# Mutations in a nanobody against a Clostridium perfringens triple tyrosine motif-containing protein

The target is the triple tyrosine motif-containing protein from Clostridium perfringens.

Target sequence: STVASLNVSGNKYVGSTLKMEATANPQTDTLYKLWVCDRSTDTWTVLSDWSSKNSIDYVPKKAGRYTFTVHVKHKNSSNVNEDDYKSMDVNVASPKSTVASLNVSGNKYVGSTLKMEATA

Starting nanobody (VHH), numbered sequentially along the chain: QVKLEESGGGSVQTGGSLRLTCAASGRTDSINAVGWFRQAPGKEREFVSGIRWSGRPTGYADSVKGRFTISRDNAKNTVDLQMNSLKPEDTAIYYCAALLGRTFQPDASYFMYWGQGTQVTVSS

This is the structural model for those sequences.
């Protein structure tokens, strides 16, 4: 079997759900093993062991660079490891608050009082 | 990317010794550690011993401490497991596996590449 595609979708922020999806040739009778590496610690983790499951959700707990890797093999393959693989990098950011609006009201004359209001 | 091949398995009587060798080839510069695991019939695969690619052992399962010694020859891409004072309970298929992450974990799920396994049989 060979990898046809690998995609990671979702908002790339800490705490957001990312969706890892892979396809292979042939699409039937292919087993998938799904991995992620947190590149800040260079730690590899199995997200899904050898099965027909070709997608999984992942929620990153730290900002930084992640490598997602899919291994594929035909269910009848004699290989102990994969027939083929594909990797992609994803950068995950920390969420931040931003000012949504800032308003100043009141009389804009010398000696007058102004009111400042902000929303987020 | 990394290929692992075990050798040295076989049959031995209780109290005997065997030396297993794990030969690595391919992208061996990507290996950070090698672990030995074993699986007896009807049991889950269990950690036996590990070693950093630098040659520093990471630990031993309690059931093998004092009897098994893991080592690496820096001149070769091999890792050896010397098994002394063998018991029938040591009978299993022994696998070597490569860990590519910097942090060692004795859990099989952290090892990306595996050998085919070699049978060790200890008779009473």
């Amino acid at each position: 079997s060979t990898v046809a595609s690998l995609n990671v979708s979702g908002n790339k922020y800490v705490g957001s759900t990312l969706k890892m999806e892979a396809t292979a040739n042939p699409q039937t009778d292919t087993l998938y093993k799904l991995w992620v590496c947190d590149r800040s610690t260079d730690t590899w983790t199995v997200l899904s062991d050898w099965s027909s499951k070709n997608s999984i959700d992942y929620v990153p707990k730290k900002a930084g660079r992640y490598t997602f890797t899919v291994h594929v093999k035909h269910k009848n393959s004699s290989n102990v490891n994969e027939d083929d693989y594909k990797s992609m990098d994803v950068n995950v950011a920390s969420p931040k608050s931003t000012v949504a609006s800032l308003n100043v009201s009141g009389n804009k004359y010398v000696g007058s009082t102004l009111k400042m209001e902000a929303t987020a | 990317q990394v290929k692992l091949e075990e050798s040295g398995g076989g049959s031995v009587q209780t109290g005997g010794s065997l030396r297993l060798t794990c030969a690595a080839s391919g992208r061996t510069d990507s290996i950070n550690a090698v672990g030995w695991f074993r699986q007896a019939p009807g049991k889950e695969r269990e950690f036996v011993s590990g070693i950093r690619w630098s040659g520093r052992p990471t630990g031993y399962a309690d059931s093998v401490k004092g009897r098994f010694t893991i080592s690496r020859d820096n001149a070769k891409n091999t890792v050896d497991l010397q098994m002394n004072s063998l018991k029938p309970e040591d009978t299993a298929i022994y696998y070597c596996a490569a860990l590519l992450g910097r942090t060692f974990q004795p859990d099989a799920s952290y090892f990306m590449y595996w050998g085919q396994g070699t049978q060790v049989t200890v008779s009473s």

All structures and binding outcomes described here come from prediction, and none has been measured.

## CDR3 and the target strands

The first variant changes binder leucine 100 to tyrosine, in CDR3, and predicted binding is improved. Leu100 only grazes target Asp42 and Trp44, whereas Tyr100 packs against Trp44, plausibly because its ring offers a broader surface. Binder Ser109 gains a backbone hydrogen bond to target Lys33 and contact with Asp49, and binder Tyr110 settles against target Val46. Binder Arg102 loses its hydrogen bond to the target Ser40 backbone and its packing against Asp42. This variant becomes the parent, the design on which further mutations are made.

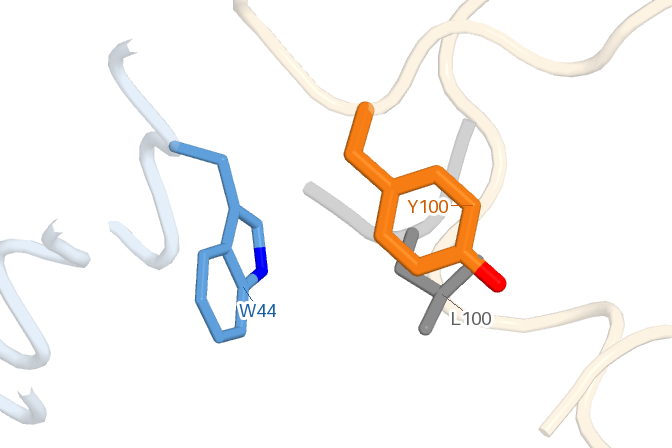
Binder leucine 100 to tyrosine beside target Trp44, with the old side chain in gray, the new one in orange and the target in blue. Each close-up shows one of several predicted models, with close polar atoms joined by dashes; a bond that most other predictions lack is treated as absent in the text.

Changing tyrosine 100 to leucine, glutamine 105 to threonine and serine 109 to asparagine in CDR3 gives a variant that scores below the parent. In the parent, Tyr100 meets target Trp44 and Ser109 meets target Lys33 and Asp49, while Gln105 has no consistent partner. The variant cannot be placed reliably on the target, and the loss cannot be assigned to any one mutation.

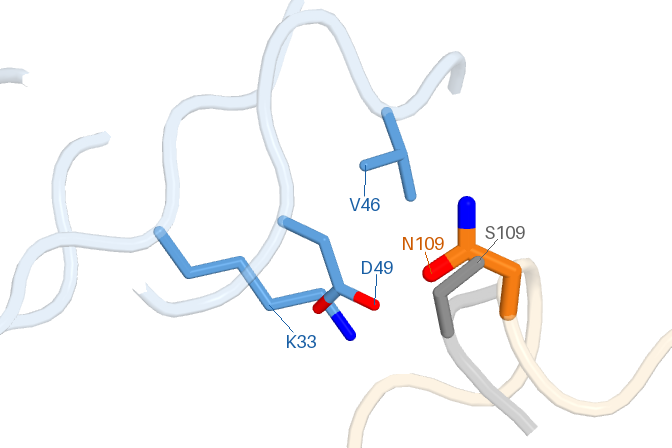
Binder serine 109 to asparagine, with target Lys33, Val46 and Asp49.

Mutating binder leucine 99 to asparagine is predicted to be very harmful. Leu99 has no stable contact with the target, yet its replacement leaves the binding mode uncertain. The contacts do not explain this, although a hydrophobic side chain here may support the shape of CDR3.

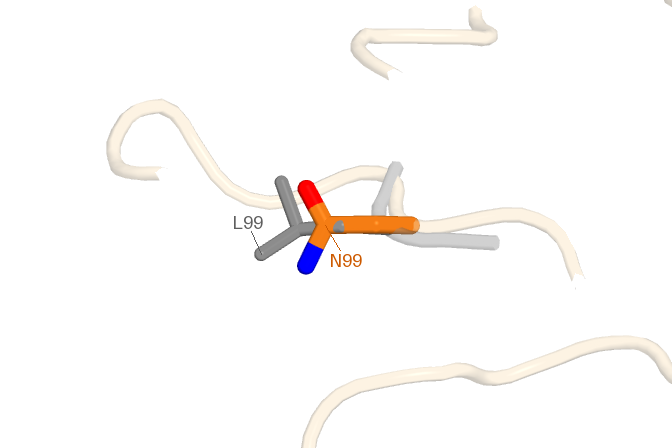
Binder leucine 99 to asparagine, with no target residue near enough to draw.

With binder tyrosine 110 changed to glutamate, predicted binding is reduced. The parent's ring rests on target Val46, and the variant yields no dependable complex. A carboxylate is probably a poor substitute beside this nonpolar strand residue.

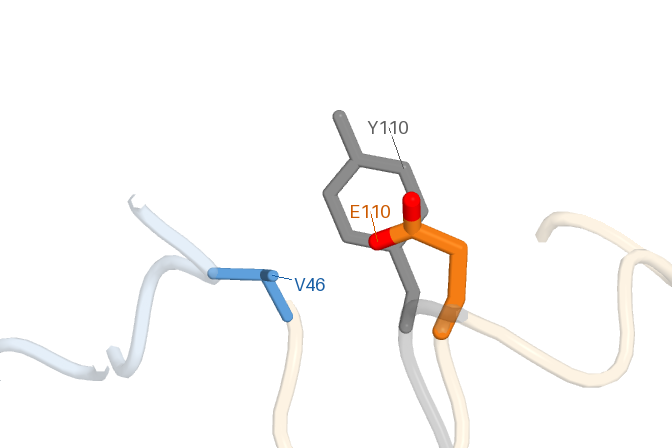
Binder tyrosine 110 to glutamate, beside target Val46.

## The end of CDR3, CDR1 and the target loops

The variant carrying tyrosine 113 to arginine, at the end of CDR3, is predicted to bind better. In the parent, Tyr113 lies against target His71. Arg113 instead lies along target Asn81 and forms a salt bridge with Glu82, suggesting that a long, positive side chain suits this loop. Binder framework residue Trp114 gains packing against target Val80, while binder Ser109 loses contact with target Asp49. Arg113 is carried forward.

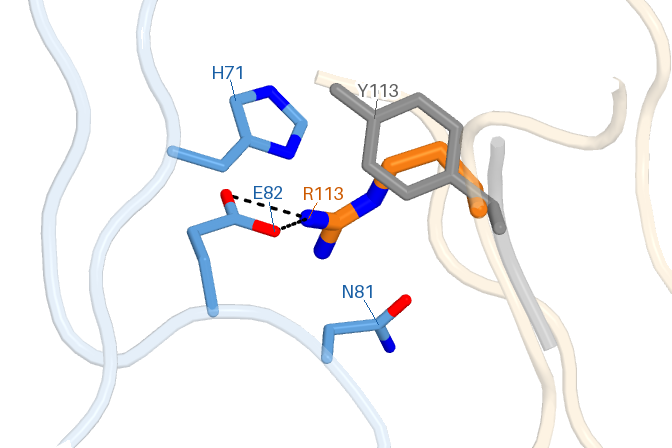
Binder tyrosine 113 to arginine, with target His71, Asn81 and Glu82.

Binder phenylalanine 111 to tyrosine scores below the parent. Either ring makes only marginal contact with target Lys33 and Trp35, so the interface offers no clear reason for the cost of the added hydroxyl. The parent keeps Phe111.

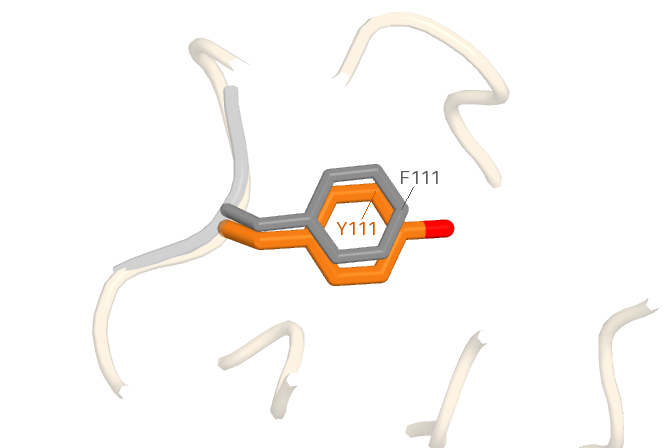
Binder phenylalanine 111 to tyrosine, with no target residue close enough to show.

In CDR1, serine 30 to arginine is predicted to be helpful. Neither side chain holds a consistent contact with the target, and the gain seen elsewhere is a hydrogen bond from binder Gln1 to target Glu82. Longer-range attraction to acidic target residues is possible, but the local contacts do not account for the result. The variant becomes the parent.

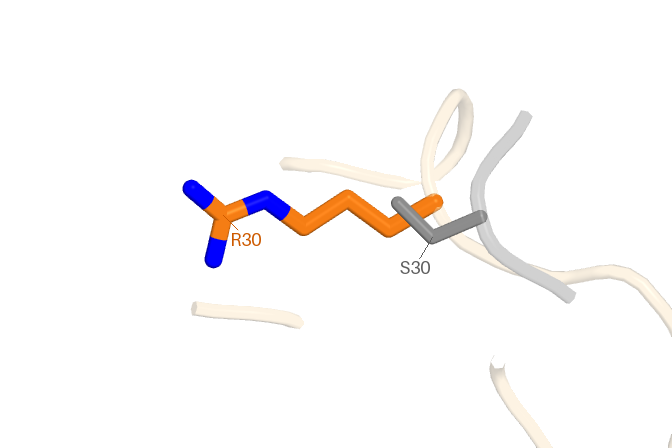
Binder serine 30 to arginine, with no target residue within drawing range.

Changing binder arginine 113 to histidine greatly reduces predicted binding. The parent's arginine engages target Asn81 and Glu82, whereas the variant has no well-defined placement. Histidine is shorter and mostly uncharged at neutral pH, so it probably cannot replace the salt bridge.

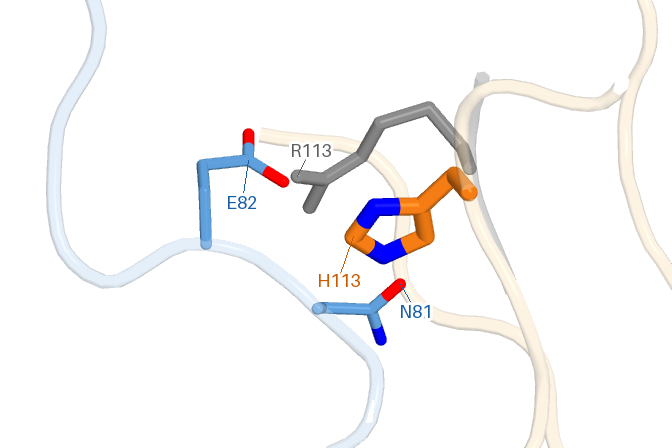
Binder arginine 113 to histidine, with target Asn81 and Glu82.

When binder arginine 113 is returned to tyrosine, the variant scores far below the parent. Tyr113 packs against target His71, Asn81 and Glu82 and hydrogen bonds to Glu82, but it cannot form the salt bridge. Binder Arg102 also loses a salt bridge that it makes with target Asp42 in this parent. Packing and a neutral hydrogen bond appear not to make up for charge pairing, and Arg113 stays.

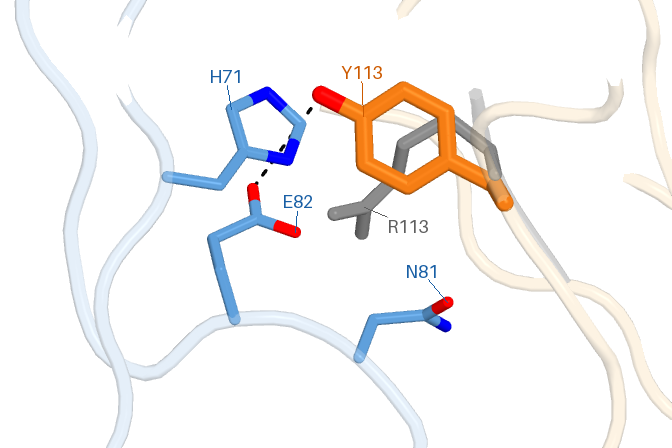
Binder arginine 113 to tyrosine, with target His71, Asn81 and Glu82.

## CDR3 around target Lys33 and Trp44

A variant combining binder tyrosine 100 to valine, serine 109 to alanine and phenylalanine 111 to tyrosine is predicted to bind far better. Val100 only brushes target Trp44, where Tyr100 was packed. Ala109 keeps the backbone hydrogen bond to target Lys33, and Tyr111 remains at the margin of target Lys33 and Trp35. Binder Thr103 gains a hydrogen bond to the target Trp44 backbone, binder Arg102 loses its salt bridge with target Asp42, and binder Arg30 comes near the similarly charged target Arg39.

The smaller residues may let CDR3 sit differently along the strand, but no mutation can be credited individually. All three are carried forward, including Tyr111, which was predicted to be harmful alone in an earlier parent.

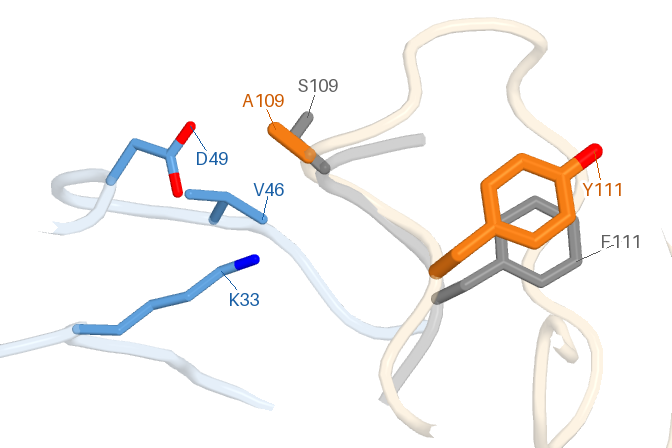
Binder serine 109 to alanine and phenylalanine 111 to tyrosine, with target Lys33, Val46 and Asp49.

Predicted binding is sharply reduced by changing binder alanine 109 to proline. The backbone hydrogen bond to target Lys33 disappears, Pro109 finds no lasting partner, and the nanobody shifts on the target. Proline restricts the main chain and may exclude the geometry that both serine and alanine allow.

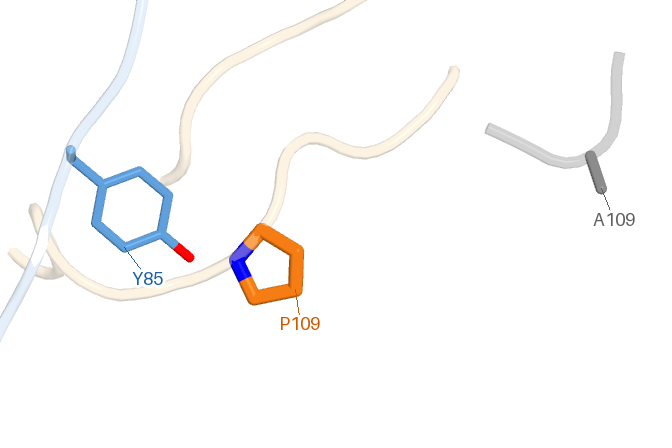
Binder alanine 109 to proline, with the old binder laid onto the new pose and target Tyr85 drawn.

Binder valine 100 to isoleucine leaves predicted binding essentially unchanged. Val100 skims target Trp44, and Ile100 skims both Trp44 and Asp42. The extra carbon appears to add no useful packing, and the parent retains valine.

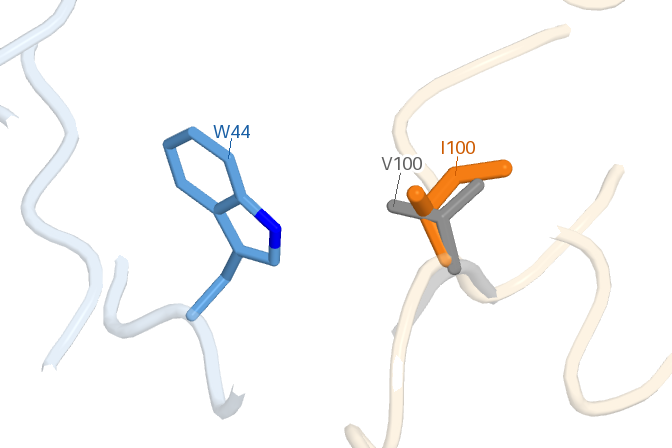
Binder valine 100 to isoleucine, beside target Trp44.

## The interface from target Glu82 to Arg39

Binder arginine 113 to tyrosine, now made in the parent carrying Val100, is predicted to be very harmful. Tyr113 still rests on target Asn81, but the salt bridge to Glu82 is gone. So are the hydrogen bonds from binder Thr103 and Ala109 to target Trp44 and Lys33, respectively, and binder Arg30 is no longer near target Arg39. A new hydrogen bond from binder Gln1 to target Tyr85 and firmer packing of binder Val100 against target Trp44 do not compensate. Arg113 may therefore help position the rest of the loop.

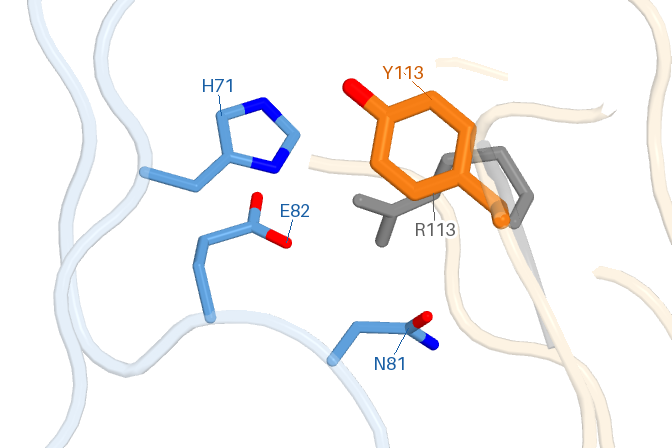
Binder arginine 113 to tyrosine, shown with target His71, Asn81 and Glu82.

Together, the CDR3 mutations glycine 101 to tyrosine, arginine 102 to phenylalanine and methionine 112 to tyrosine score far below the parent. In the parent, Gly101 lies at the edge of target Asp42, and Arg102 packs against that residue and bonds to it backbone to backbone. Binder Met112 sits against target Trp35, Trp44 and His71. No reliable complex emerges for the variant. The aromatic rings may crowd these sites, though their separate effects are unknown.

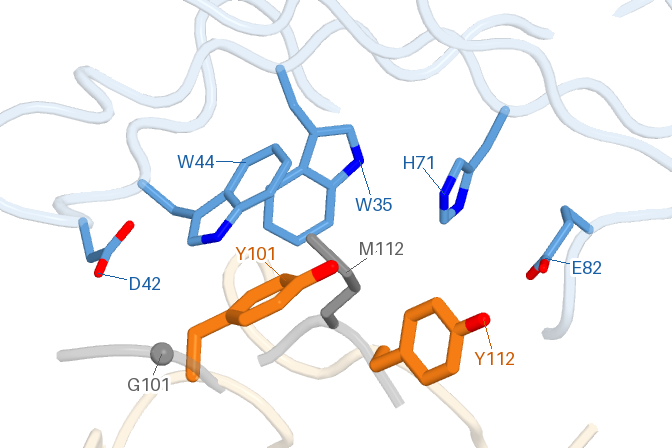
Binder methionine 112 to tyrosine and glycine 101 to tyrosine, with target Trp35, Asp42, Trp44, His71 and Glu82.

The variant with binder alanine 109 to serine, tyrosine 111 to phenylalanine and arginine 113 to tyrosine is predicted to bind much worse. Positions 109 and 111 keep their contacts, but Tyr113 hardly reaches target Asn81 and Glu82. Binder Val100 packs more closely against target Trp44, and binder Arg30 leaves the vicinity of target Arg39. The missing salt bridge is a likely cause, since Tyr113 alone brings a large predicted loss in the same parent.

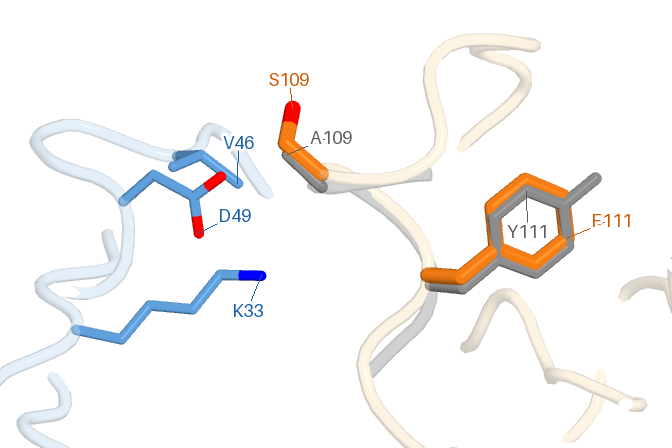
Binder alanine 109 to serine and tyrosine 111 to phenylalanine, with target Lys33, Val46 and Asp49.

Returning binder arginine 30 to serine strongly reduces predicted binding. Arg30 sits near target Arg39, and Ser30 has no regular target partner. Separating like charges would ordinarily be expected to help, so the contacts do not explain this outcome. It does agree with the earlier preference for arginine here, and Arg30 is kept.

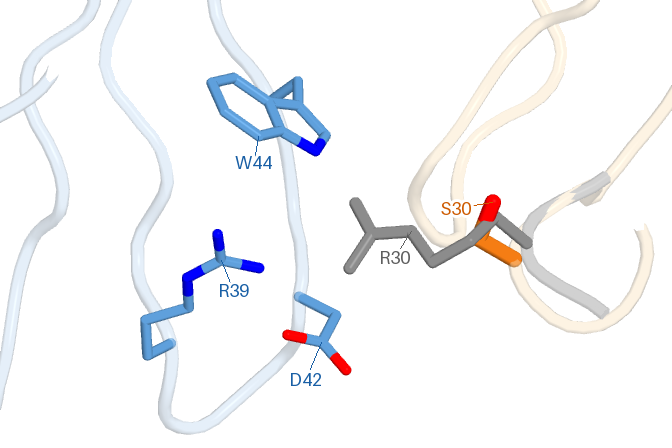
Binder arginine 30 to serine, with target Arg39, Asp42 and Trp44.

## CDR3 at target Thr45 and Val46

With binder tyrosine 110 changed to leucine, the variant scores far below the parent. Tyr110 spans target Thr45 and Val46, whereas Leu110 keeps only the contact with Val46. Hydrophobic character alone seems insufficient, perhaps because the flat ring covers more of the strand.

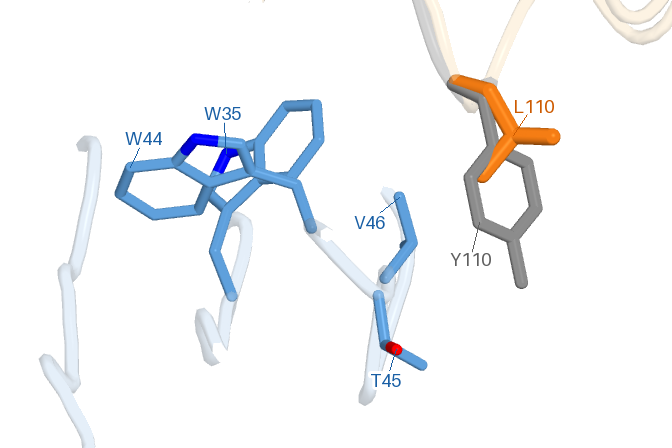
Binder tyrosine 110 to leucine, with target Trp35, Trp44, Thr45 and Val46.

Mutating binder tyrosine 110 to isoleucine is predicted to be very harmful. The ring that covers target Thr45 and Val46 is removed, and the variant's position on the target becomes uncertain. A shorter, branched side chain probably cannot reproduce the reach and shape of tyrosine.

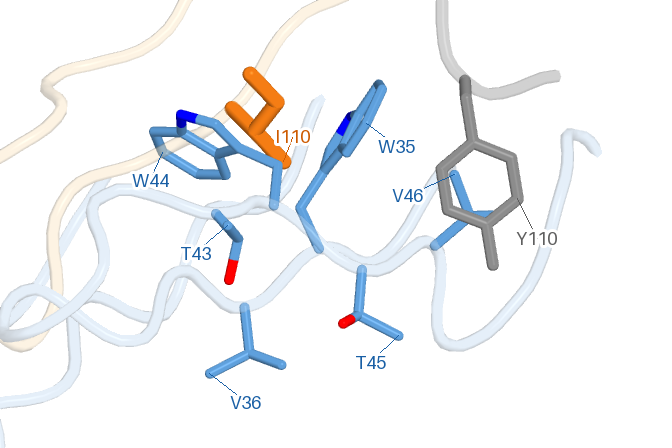
Binder tyrosine 110 to isoleucine, with the variant laid onto the earlier design's pose near target residues including Trp35, Trp44, Thr45 and Val46.

## The complete interface

The best design overall is the variant that introduces Val100, Ala109 and Tyr111 into the parent already carrying Arg30 and Arg113. It is predicted to bind far better than the starting nanobody, and its interface is modelled with confidence.

Final sequence: QVKLEESGGGSVQTGGSLRLTCAASGRTDRINAVGWFRQAPGKEREFVSGIRWSGRPTGYADSVKGRFTISRDNAKNTVDLQMNSLKPEDTAIYYCAALVGRTFQPDAAYYMRWGQGTQVTVSS

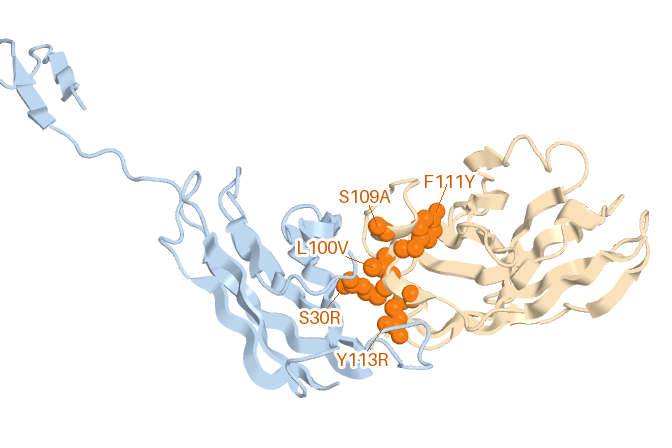
The whole final complex, with the target in pale blue, the binder in pale orange and the side chains that differ from the start as orange spheres.

The predictions favor a binder whose CDR3 covers the target strands and pairs a positive charge with target Glu82. The clearest side-chain preferences are arginine at binder position 113, for that salt bridge, and tyrosine at 110, across target Thr45 and Val46. Binder Met112 lies against target Trp35, Trp44 and His71, and framework Trp114 and Gln116 meet the target loop at Val80, although none of these binder residues is varied alone.

Hydrogen bonds involving the backbone link binder Arg102 to target Asp42, binder Thr103 to target Trp44, and binder Ala109 to target Lys33. The favored loop combines a small residue at 109 with valine or isoleucine at 100 and tyrosine at 111, a benefit seen only for the combination. The predictions also favor keeping binder Leu99 and Arg30, for reasons their contacts do not reveal.

The binder substitutions to avoid on this evidence are tyrosine or histidine at 113, glutamate, leucine or isoleucine at 110, proline at 109, asparagine at 99, serine at 30, and aromatic residues placed at 101, 102 and 112 together.